Student: This site on the XkdN-like protein mixes exposed hydrophobic side chains with acidic and basic ones. How does a binder cover the greasy parts while accommodating the charges beside them?

The target sequence is: MDMKSFLKQNVRKPEEEKVIATKRVLKENGEPEEWIIKAITNTTDDRLRKNNTKTVNRGKGVYVPELDTTAYLKDLVVNSVVYPDLENKEAQDSWNVMGAGQLLDCLLLPGEYNALVEKVQKINGWDISLPDLVDEAKN

The starting minibinder, 77 residues long, is: SRREEMEEFVREIRRHADEMSDDRRKRIIKKIENYQIMLEFALRRMADSGASEDEEEEVEQELRAVKDLLDFLRRMR

Predicted starting complex, target first:
Amino acid sequence: MDMKSFLKQNVRKPEEEKVIATKRVLKENGEPEEWIIKAITNTTDDRLRKNNTKTVNRGKGVYVPELDTTAYLKDLVVNSVVYPDLENKEAQDSWNVMGAGQLLDCLLLPGEYNALVEKVQKINGWDISLPDLVDEAKN
Amino acid sequence: SRREEMEEFVREIRRHADEMSDDRRKRIIKKIENYQIMLEFALRRMADSGASEDEEEEVEQELRAVKDLLDFLRRMR
Repeated sequence: MDMKSFLKQNVRKPEEEKVIATKRVLKENGEPEEWIIKAITNTTDDRLRKNNTKTVNRGKGVYVPELDTTAYLKDLVVNSVVYPDLENKEAQDSWNVMGAGQLLDCLLLPGEYNALVEKVQKINGWDISLPDLVDEAKN
Repeated sequence: SRREEMEEFVREIRRHADEMSDDRRKRIIKKIENYQIMLEFALRRMADSGASEDEEEEVEQELRAVKDLLDFLRRMR
């Protein structure tokens, strides 16, 4: 068995996907802007989880990590969006906010944000099957 | 049923936890964290959309079971 399939040149690049995150942001021609999303790397994902995890005292001197899932999801979305550039200063200043997460909150209605979260989860390969997890634990 | 599937899942993960390598345990924890994240996201959407009380309680029960399982796995180091 050889490792040919695992060489970088033989592995497909992660796809970019165009999405209409909102109909409220329009091009000059009046059509909705097309956002571009892509999968993040495992290294980036590990950093995002670490940045949004805190140690919580569960009593009796037992400390466990706890992931702030709401904050993590926002970071995942921000890091998965290629276009628009959510770090753009002019855009943030026009909304009187600081940071990509706050800009995202200004650009999207709650339902639009939720729909974008679902697309970001999908492009990042979140496909969770409880039977498959049990099988992985056995092997 | 959904409840029975979650109970079996928790039971089987706990049963095999001692046999998992550190690398496998870390991978399983990350995937269970993804499931936790999806459940919390679903619960927030249910609150906004007016889901039935029974549906919300079922997701809340799953979430509690998942969080307890994660605490167990994280302490095993």

Tutor: Every structure and outcome here comes from computational prediction rather than measurement. In the starting model, the binder's first helix meets target Leu130, Leu133 and Val134. Its second helix runs from target Ala137 across Ile128, Trp126 and Leu73 to Val117, pairing charges along the way, and its third reaches the target's strands around Arg58 and Val64.

Student: Is R27M+E33Q+I37G predicted to improve on the starting design?

Tutor: No, it is a step backward. Binder Ile37 nestles among target Leu67, Thr69, Tyr72, Leu73 and Trp126, a space that glycine leaves nearly empty. Binder Met27 gives up the salt bridge to target Glu136, and Gln33 trades the salt bridge to target Arg49 for a hydrogen bond. Lost packing and glycine's poor fit in helices are plausible causes, but the substitutions come together, so none can be singled out.

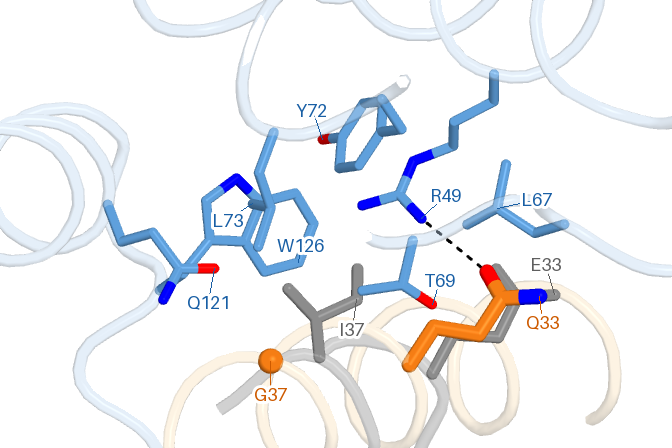
I37G and E33Q near target Arg49, Leu73 and Trp126, with old side chains gray, new ones orange and target residues blue. Dashes in these pictures mark polar contacts in a single prediction; the text goes by what most predictions agree on, which may be fewer bonds.

Student: Does D71W strengthen or weaken the modelled complex?

Tutor: It does neither. Binder Asp71 forms a salt bridge with target Arg58, whereas tryptophan lies against Arg58 and Val64. The added packing may offset the lost charge pair. The starting design stays.

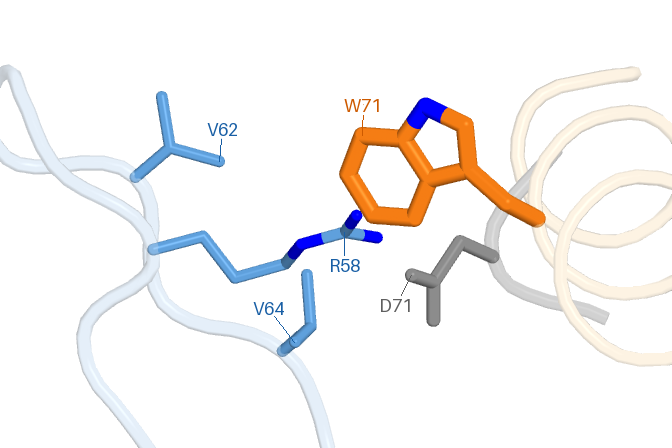
D71W beside target Arg58, Val62 and Val64.

Student: Is predicted binding up, down or flat after I13V?

Tutor: Flat. Binder Ile13 only grazes target Leu133, Val134 and Ala137, and the smaller valine settles against Ala137. Elsewhere, the binder's first helix gains contact with target Leu130, while binder Arg27 loses its salt bridge to target Glu136. Valine is not kept.

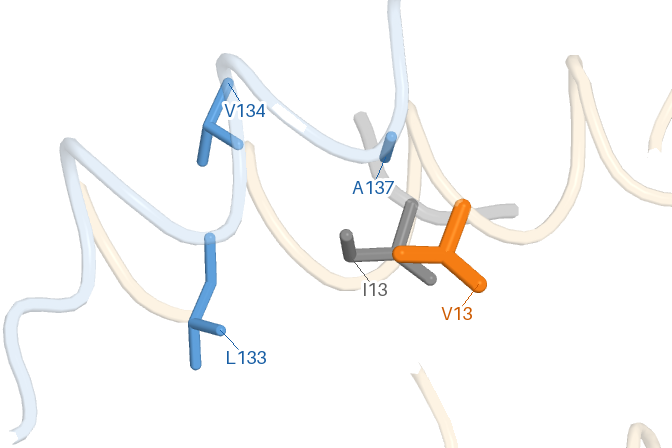
I13V with target Leu133, Val134 and Ala137.

Student: Is the I28L mutant expected to be an improvement?

Tutor: No, it is roughly equal and is set aside. Binder Ile28 rests on target Glu136 and Ala137, while leucine, branched differently, only brushes Leu133 and Glu136. Close packing here seems to matter little.

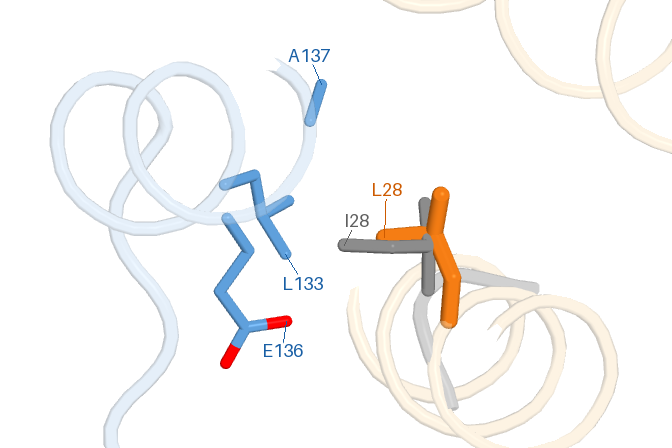
I28L near target Leu133, Glu136 and Ala137.

Student: Does R24Y+F41Y+R44L make the predicted complex stronger or weaker?

Tutor: Weaker, so it is dropped. Beforehand, binder Arg24 hydrogen-bonds to the backbone of target Asn139, binder Phe41 covers target Leu73, Asn114, Val117 and Glu118, and binder Arg44 hydrogen-bonds to target Thr70. The mutant removes positive charges and adds a hydroxyl to a packed ring, but it cannot be placed reliably on the target, so there are no new contacts to explain the loss.

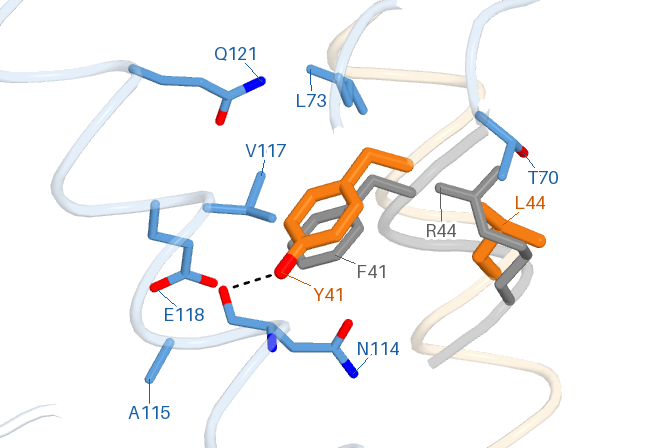
F41Y and R44L with target Thr70, Leu73, Asn114, Val117 and Glu118.

Student: Up, down or flat: computed binding after R44K?

Tutor: Flat, and arginine stays. Lysine preserves the charge of binder Arg44 but is shorter, and the hydrogen bond to target Thr70 fades to a glancing contact. That bond appears dispensable.

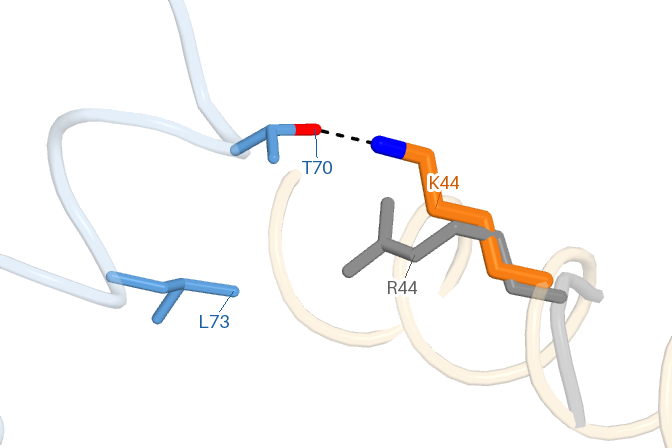
R44K beside target Thr70 and Leu73.

Student: Do the predictions put F9M ahead of the best design so far?

Tutor: No, about level. Binder Phe9 sits on the hydrophobic patch of target Leu130, Leu133 and Val134, and methionine reaches the same residues. A long nonpolar chain can apparently stand in for the ring, though phenylalanine is retained.

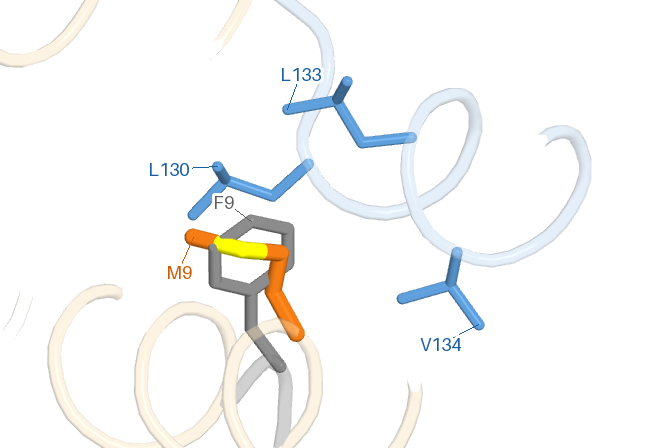
F9M with target Leu130, Leu133 and Val134.

Student: Does I13L+K30A+E33Q strengthen or weaken the computed complex?

Tutor: Neither, so it is not adopted. Binder Leu13 meets target Ala137, and binder Ala30 abandons the lysine's salt bridges to target Asp45 and Asp46. It also removes a positive charge close to target Arg49, which may compensate. Binder Gln33 again hydrogen-bonds to Arg49. Its being tolerated here hints that the trouble in R27M+E33Q+I37G lies with the other substitutions.

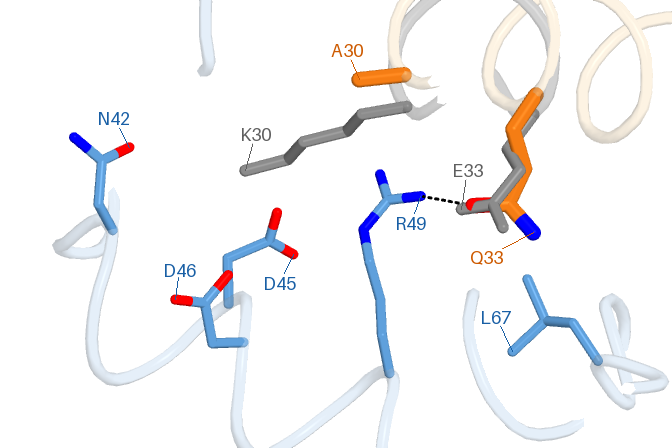
K30A and E33Q near target Asp45, Asp46, Arg49 and Leu67.

Student: Does expected binding rise, fall or stay flat with I28E?

Tutor: It stays flat. Unlike binder Ile28, the glutamate makes no lasting contact with the target, perhaps avoiding the like charge of target Glu136. Contacts elsewhere shift, with gains at target Leu130 and losses at Ala137 and Lys138. The starting design is still the best so far.

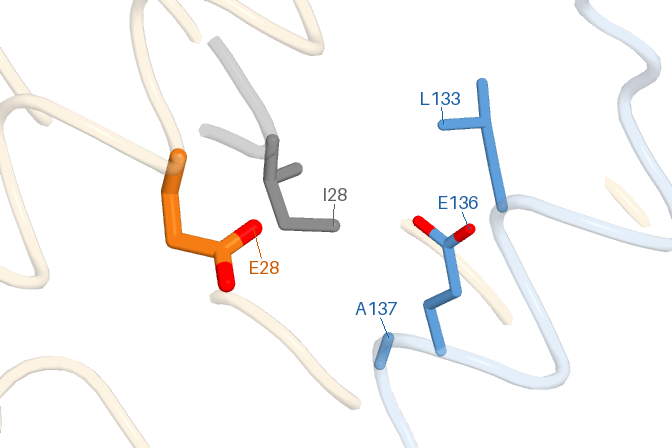
I28E with target Leu133, Glu136 and Ala137.

Student: Is R24K predicted to be an improvement?

Tutor: Yes, and it is carried forward. Binder Arg24 hydrogen-bonds to the backbone of target Asn139. Lysine does so too, stays against target Ala137, and also bonds to the backbone of Glu136. Carbonyl oxygens are left exposed where a helix ends, as the target's does here, and a compact ammonium group may fit among them more easily than arginine's broad tip.

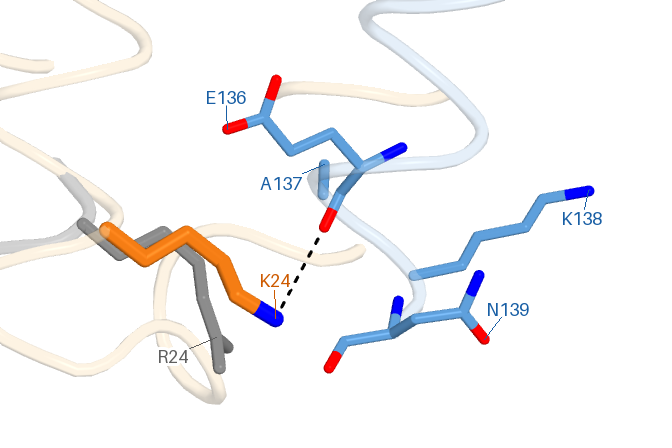
R24K beside target Glu136, Ala137, Lys138 and Asn139.

Student: With binder Lys24 in place, does H16Y strengthen or weaken the modelled complex?

Tutor: It strengthens it, and H16Y joins R24K. Binder Tyr16 lies against target Ala137 and Lys138, just as the histidine does, and binder Ile28 regains contact with Ala137. The larger ring may cover this helix end more fully, although its unchanged partners leave the reason uncertain.

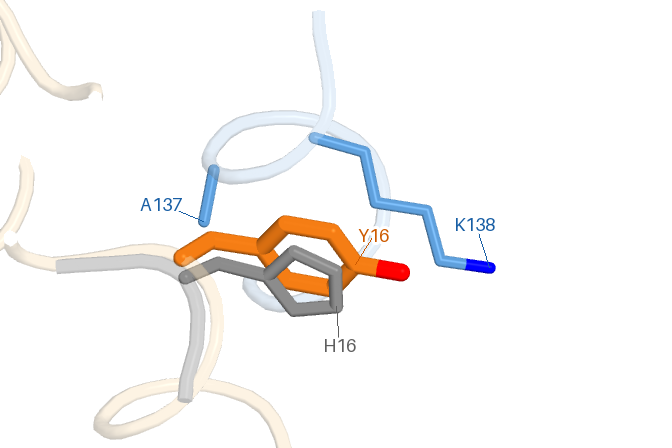
H16Y with target Ala137 and Lys138.

Student: Up, down or flat for predicted binding with F41M?

Tutor: Flat, so this mutant is not kept. Binder Phe41 spans target Leu73, Asn114, Val117 and Glu118, while methionine holds on to just Val117. Binder Arg44 also loses its hydrogen bond to target Thr70. The ring's wider coverage seems not to be required.

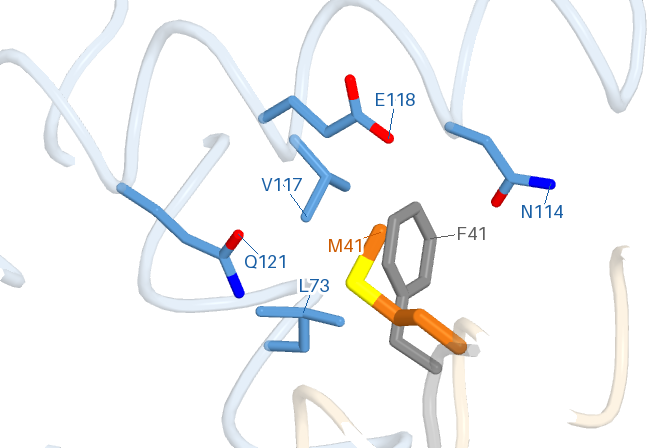
F41M near target Leu73, Asn114, Val117 and Glu118.

Student: Is M20F+N34K+F41M expected to beat the best design so far?

Tutor: Yes, it is an improvement, and all three substitutions go forward. In the binder's loop, Phe20 puts a ring against target Ala137, where methionine sits beforehand. Binder Lys34 gives up the asparagine's hydrogen bond to target Arg49 and lays its longer chain along target Ile128 as well as Trp126. Binder Met41 now reaches target Leu73, Asn114 and Val117. Since F41M alone is neutral, the gain probably comes from one or both of the others, or from the combination.

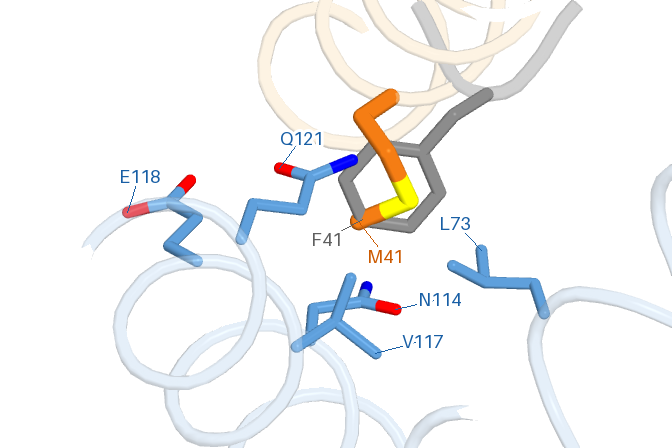
F41M with target Leu73, Asn114, Val117, Glu118 and Gln121.

Student: Does M46L tighten or loosen that complex in the predictions?

Tutor: It does neither. Binder position 46 makes no steady contact with the target as methionine or as leucine, which fits the lack of effect. Methionine stays.

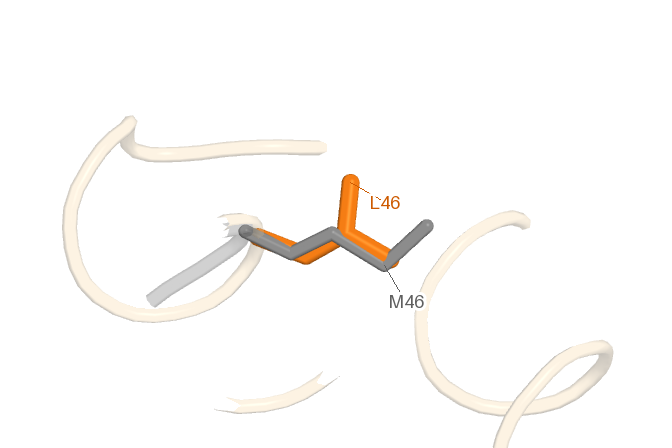
M46L, with no target residue close enough to be drawn.

Student: In this newer background, is computed binding up, down or flat after R44K?

Tutor: Flat again, and it is left out. Binder Arg44 now merely skims target Thr70, Leu73, Tyr113 and Asn114, and lysine leans on Asn114. The choice between these basic side chains seems unimportant in either background.

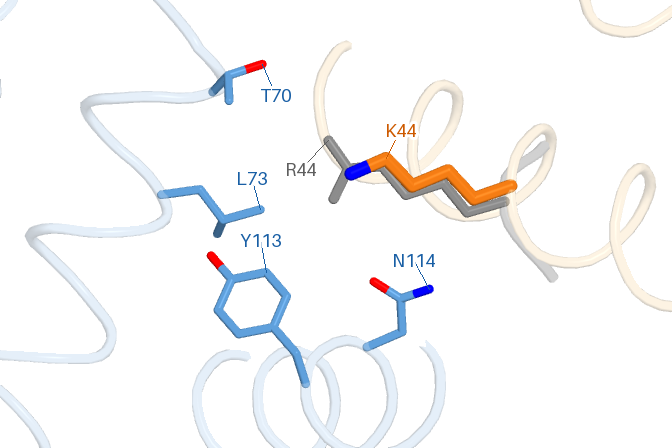
R44K near target Thr70, Leu73, Tyr113 and Asn114.

Student: Is F20W a predicted improvement?

Tutor: No, it is roughly equal, so binder Phe20 remains. Tryptophan keeps the contact with target Ala137 and adds a hydrogen bond to its backbone, while binder Arg74 loses its bond to the backbone of target Pro65. A new hydrogen bond need not bring a net gain.

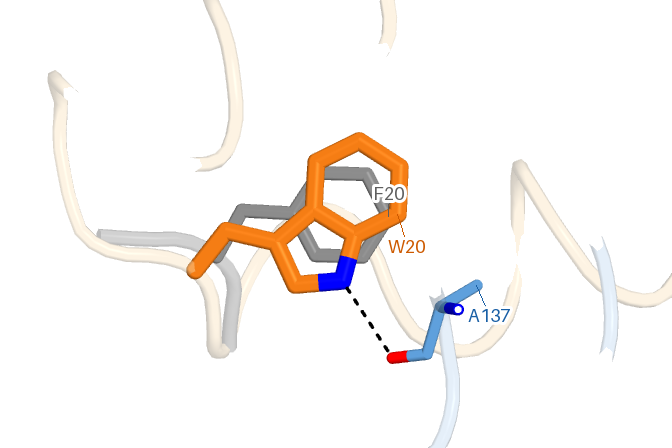
F20W beside target Ala137.

Student: Does F9A strengthen or weaken the predicted complex?

Tutor: It weakens it, and alanine is rejected. Binder Phe9 covers target Leu130, Leu133 and Val134, but alanine's methyl group reaches only Leu130. New contacts from binder Met6 and Ile13 do not make up the difference. Because methionine is tolerated here, the likely requirement is nonpolar bulk rather than an aromatic ring.

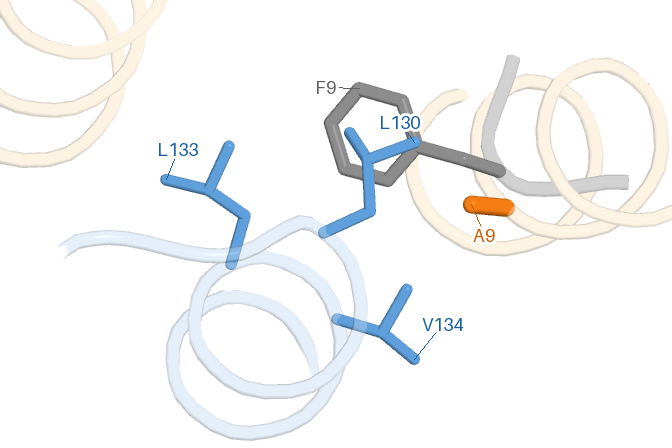
F9A with target Leu130, Leu133 and Val134.

Student: Which design comes out best overall?

Tutor: The one carrying H16Y+M20F+R24K+N34K+F41M. It is predicted to bind far better than the start, and its interface is modelled with confidence.

Its sequence is: SRREEMEEFVREIRRYADEFSDDKRKRIIKKIEKYQIMLEMALRRMADSGASEDEEEEVEQELRAVKDLLDFLRRMR

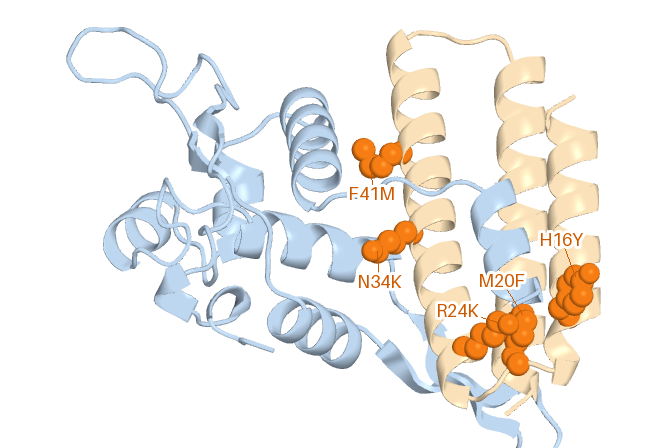
The whole final complex, with the target pale blue, the binder pale orange and the side chains that differ from the start as orange spheres.

Student: What does this target want from a binder?

Tutor: The predictions favor a well-covered end of the target's last helix. Lysine at binder position 24 bonds to the backbone of target Glu136, Ala137 and Asn139, and tyrosine at binder position 16 lies over target Ala137 and Lys138. Each helps as a single substitution. Binder Phe20, Lys34 and Met41 are favored as a set, resting on target Ala137, on Trp126 and Ile128, and around Val117, respectively.

They also favor keeping the hydrophobic patches filled. Binder position 9 suits a large nonpolar side chain, phenylalanine or methionine, against target Leu130, Leu133 and Val134. Binder Ile37 probably does similar work by target Tyr72, Leu73 and Trp126, though that evidence comes from a combined mutant. Binder positions 13, 28, 46 and 71 tolerate the replacements tried, and position 44 accepts arginine or lysine.

What the predictions disfavor in the binder is shrinking position 9 to alanine, along with the combinations R27M+E33Q+I37G and R24Y+F41Y+R44L.